User: Which surface does this nanobody cover on its target, a DUF2642 domain-containing protein from Bacillales?

Target: MTPQLITLVDPYVYEALQSLDEKDVVIETARGTVRGKVKKVKPDHVVVEEKGKDFYVRICQIIWIMPD

Starting binder: DVQLVESGGGLVQAGGSLRVSCAASGRTSSLQDMGWFRQAPGKEREFVAAIALLFGRTYYADSVKGRFTISRDSAKNTVYLQMNSLKPEDTAVYYCAATRLLLLSYVRVSSLYQYWGQGTQVTVSS

Expert: It covers a helix carrying target Y12, V13 and A16, and the neighboring strand from I63 to P67. Numbering runs sequentially along each chain, without an antibody scheme. All structures and outcomes here are computed, and none is confirmed by experiment.

User: With the starting binder as the template, is binding lost with A52F, R57S and L103F?

Expert: Yes, predicted binding declines, and the mutant has no reliable pose. Binder R57 pairs with target D10 and lies against Y12, which serine is probably too short to do. The phenylalanines also add bulk where the binder only grazes the target, so the cause is unclear.

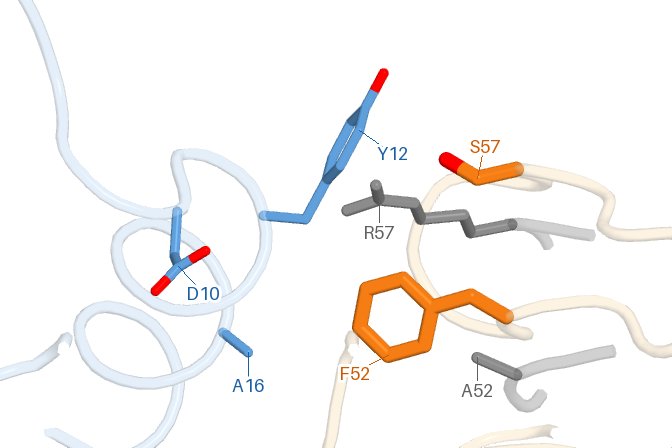
R57S and A52F near target D10, Y12 and A16, with old side chains gray, new ones orange and target residues blue. Throughout, dashed lines are the polar contacts of just the one model drawn; the text goes by what most predictions agree on, which may be fewer bonds.

User: Do Q32H and L112Q hurt or help?

Expert: They hurt in the prediction, leaving placement uncertain. In the template, Q32 rests on target P67 and L112 brushes target W64. Either replacement could be responsible.

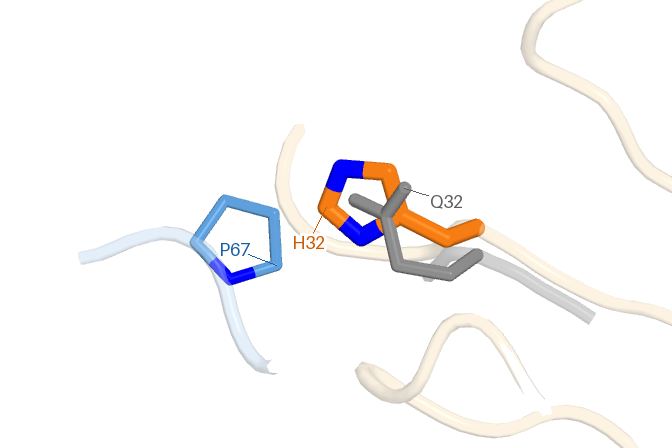
Q32H beside target P67.

User: Would the Q32Y mutant outcompete the template?

Expert: Yes, it is predicted to. This CDR1 position still touches target P67, and tyrosine's broad ring plausibly fits against proline better than glutamine does. Y32 joins the template.

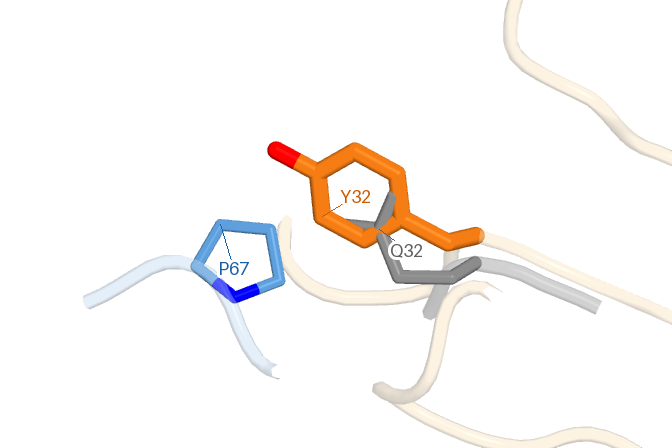
Q32Y beside target P67.

User: After L54R, F55R and L104G, does the binder bind more or less avidly?

Expert: Far less avidly, the prediction suggests, with no dependable pose. The original residues cover the target helix: L54 at A16, F55 at Y12, E15 and A16, and L104 at Y12 and V13, plus nearby I62. Adding charges and removing a side chain probably strips away that nonpolar cover.

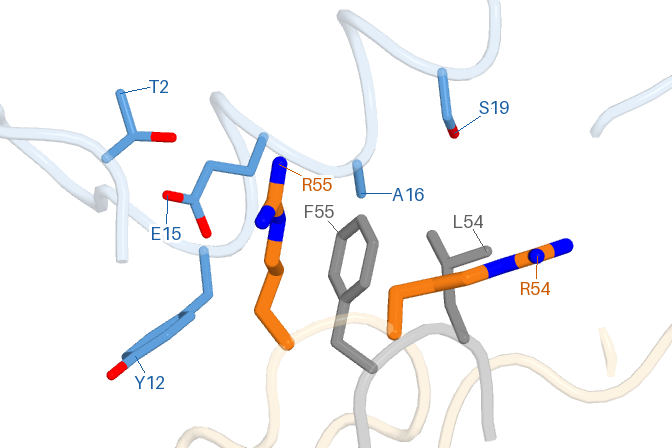
L54R and F55R near target Y12, E15 and A16.

User: Does the mutant with L101K and L102I retain less affinity?

Expert: No, it is predicted to hold more, and becomes the template. In CDR3, K101 keeps leucine's contacts with target W64 and M66, plausibly through its long carbon stem. I102 preserves the backbone hydrogen bond and packing with target I65 and adds Y12 and P67, while binder R100 reaches target M66. Neither replacement can take sole credit.

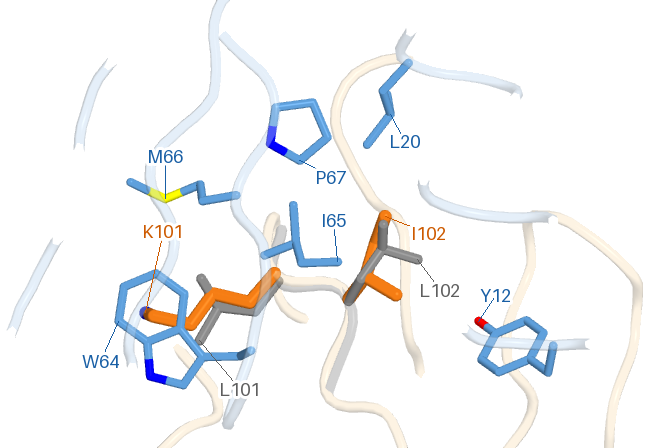
L101K and L102I near target Y12 and W64 through P67.

User: Is binding lost with F55W, L104V and Y106R?

Expert: No, modelled binding improves, and all three carry forward. V104 leaves target Y12, keeps V13, and packs against I62 and I63, with a new backbone hydrogen bond to I63. Valine favors strand geometry, which may help. That could outweigh the losses: W55 keeps only target Y12, R106 lacks tyrosine's contact with target I63, and binder I102 and L112 leave target Y12 and W64, respectively.

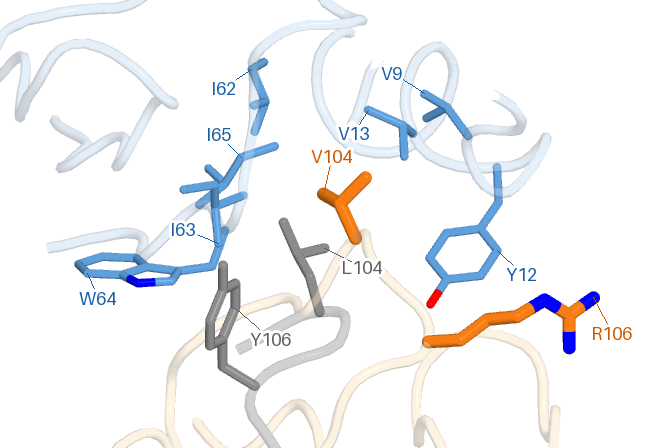
L104V and Y106R near target V13, I62 and I63.

User: Do L54S, Y59N and I102Y hurt or help?

Expert: They hurt, by prediction. S54 loses target A16, and position 59 has no lasting contact either way. Y102 keeps target I65, reaches A16 and hydrogen-bonds to the Y12 backbone, but gives up P67. Binder S105, R106 and L112 also gain contacts, so added contacts alone evidently don't ensure improvement.

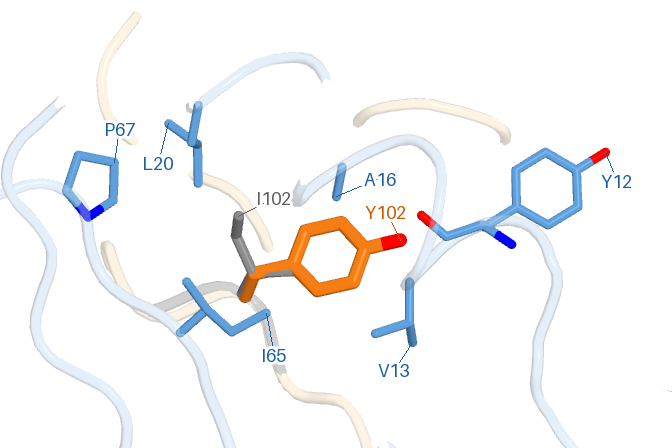
I102Y among target Y12, A16, I65 and P67.

User: Would a mutant with W55S, I102W and Q114W outcompete the template?

Expert: No, it is expected to lose. W102 keeps target I65 and reaches V13, A16, L17 and L20, but leaves P67, while binder V104 stops packing on target I63. The bulky ring may shift the loop. S55 still touches target Y12 with a much smaller side chain, and W114 loses a faint touch on target M66.

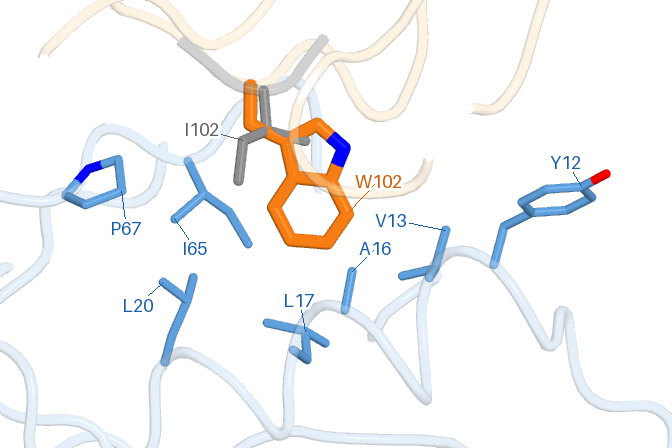
I102W among target V13, A16, L17, L20, I65 and P67.

User: After K101F and V107K, is binding more or less avid?

Expert: Less avid, as modelled. F101 touches target W64 and M66 just as lysine does, and position 107 makes no stable contact. Binder R100 loses target M66 while W55 gains target A16, which leaves the decline without a clear explanation.

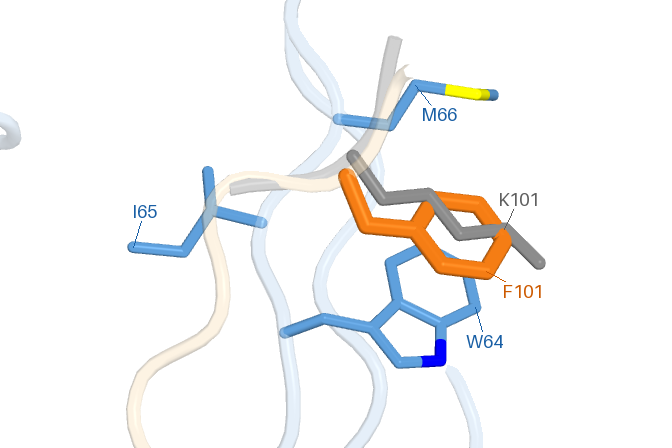
K101F beside target W64, I65 and M66.

User: Does the mutant with R57F and I102P retain less affinity?

Expert: Yes, far less is predicted, and its pose is unreliable. Binder R57 has no regular contact by now, but I102 hydrogen-bonds to the backbone of target I65. Proline lacks a backbone NH and restricts the chain, making it the likelier cause.

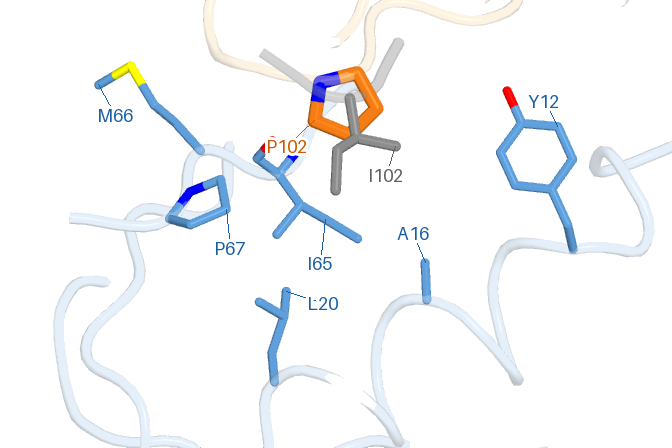
I102P, overlaid on the template's pose, near target I65 and P67.

User: Is binding lost with I102F and V104A?

Expert: Yes, predicted binding falls sharply, with no trustworthy pose. Alanine probably cannot fill valine's space among target V13, I62 and I63. Phenylalanine may disturb the fit at target I65 and P67, although mutants with larger rings there keep a pose.

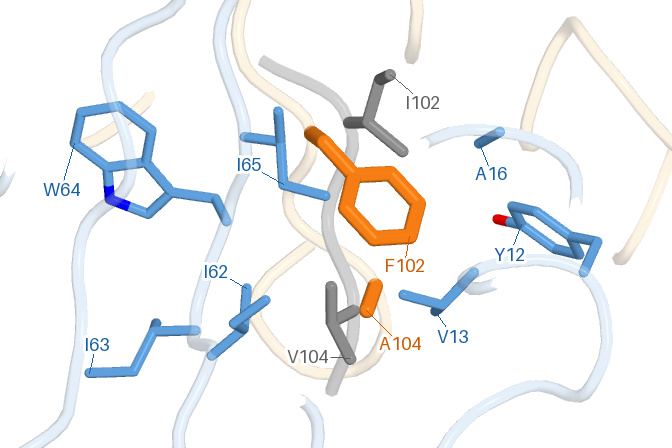
I102F and V104A, overlaid on the template's pose, near target V13, I62, I63 and I65.

User: Do L31I and S111G hurt or help?

Expert: They help in the prediction, and both enter the template. Neither position touches the target steadily before or after, so the effect may come through loop shape. Binder S105 gains a backbone hydrogen bond to target I63, R106 packs against the same residue, and W55 takes over target A16 from L54.

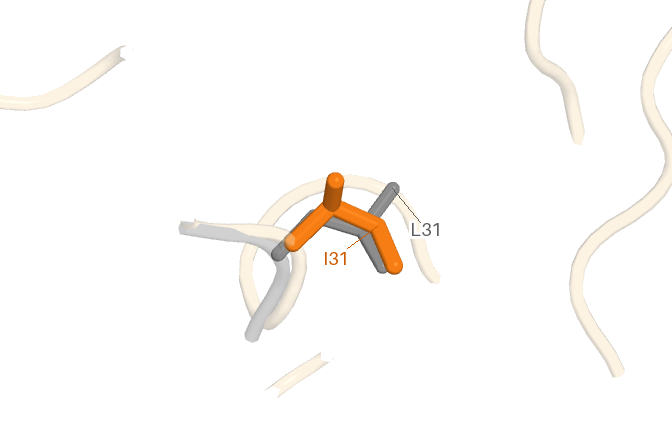
L31I, with no target residue near enough to show.

User: Would a mutant with I102T and V104R outcompete the template?

Expert: No, it is predicted to lose badly, with no settled placement. Threonine keeps isoleucine's branching but offers target I65 and P67 less nonpolar surface. Arginine brings length and charge to valine's spot among target V13, I62 and I63, probably a poor match.

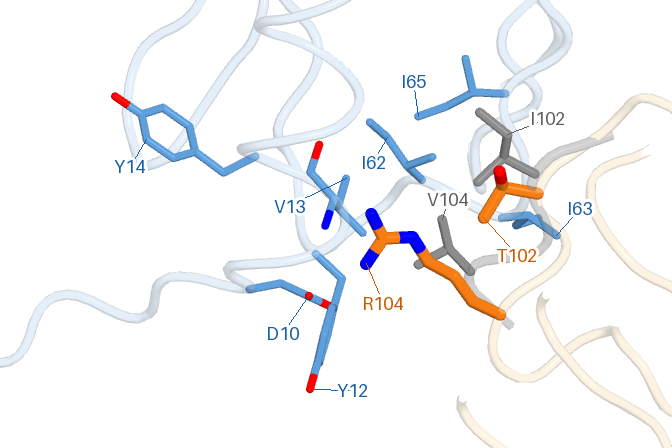
I102T and V104R, overlaid on the template's pose, near target V13, I62, I63 and I65.

User: After L103I and R106A, is binding more or less avid?

Expert: Less avid, the prediction indicates. Binder L103 lies against target W64 and R106 against target I63, whereas their replacements only skim the strand. Thinner packing is the likely cost.

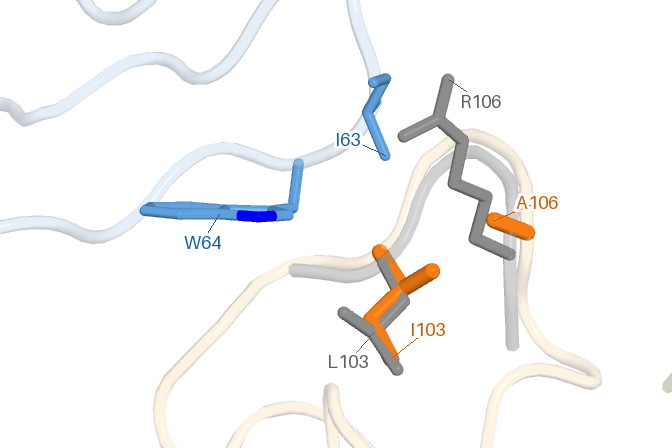
L103I and R106A beside target I63 and W64.

User: Does the mutant with L103W and S105F retain less affinity?

Expert: Yes, much less by prediction, and no convincing pose emerges. Binder L103 meets target W64, and S105 hydrogen-bonds to the backbone of target I63. Large rings may crowd this close pairing.

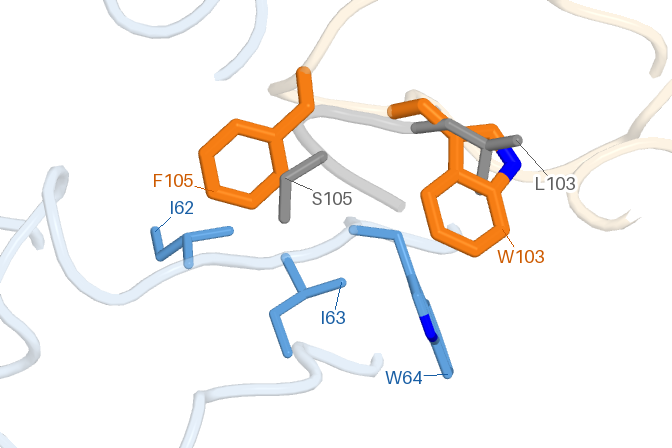
L103W and S105F near target I62, I63 and W64.

User: Is binding lost with K101L and L103I?

Expert: Yes, computed binding drops steeply. L101 still touches target W64 and M66, but I103 only grazes the strand, and binder R106 and L112 lose target I63 and W64, respectively. The drop exceeds that of the other L103I mutant, hinting that lysine at 101 matters, though R106A complicates the comparison.

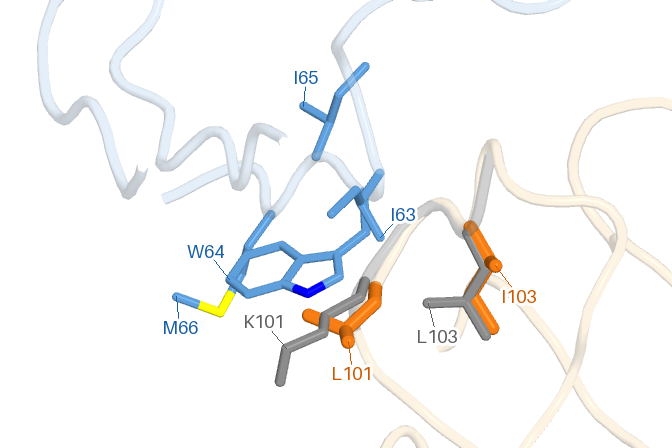
K101L and L103I along target I63 through M66.

User: Which design is best overall, and what does this target want?

Expert: The best carries L31I, Q32Y, F55W, L101K, L102I, L104V, Y106R and S111G. It has a confident modelled interface and is predicted to bind far better than the starting binder.

Final binder: DVQLVESGGGLVQAGGSLRVSCAASGRTSSIYDMGWFRQAPGKEREFVAAIALLWGRTYYADSVKGRFTISRDSAKNTVYLQMNSLKPEDTAVYYCAATRKILVSRVRVSGLYQYWGQGTQVTVSS

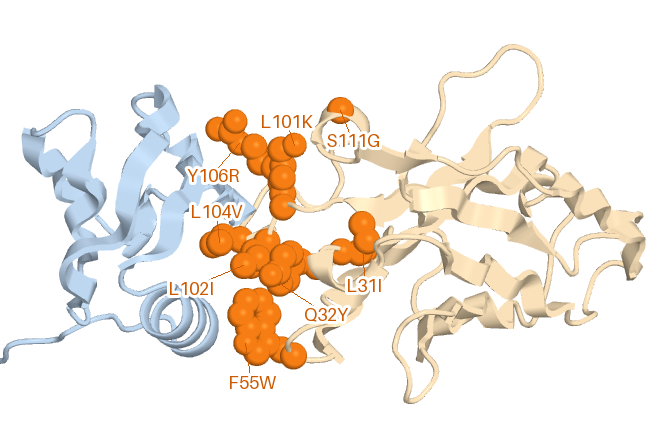
The final complex, with target pale blue, binder pale orange and side chains that differ from the start as orange spheres.

The predictions favor a CDR3 lying along the target strand, with backbone hydrogen bonds from binder 102 to target I65 and from binder 104 and 105 to target I63. They favor medium, branched nonpolar side chains there: I102 against target I65 and P67, L103 against W64, and V104 among V13, I62 and I63.

Around that core, they favor the long stems of binder K101 over target W64 and M66 and R106 over target I63, with binder L112 also covering target W64. Aromatic rings suit the edges, with binder Y32 on target P67 and W55 on target Y12 and A16.

They disfavor mutants with rings, proline or threonine at binder 102, tiny or charged residues at 104, isoleucine at 103, or rings at 103 and 105. Only Q32Y is assessed alone, so the other preferences are inferred from combined replacements.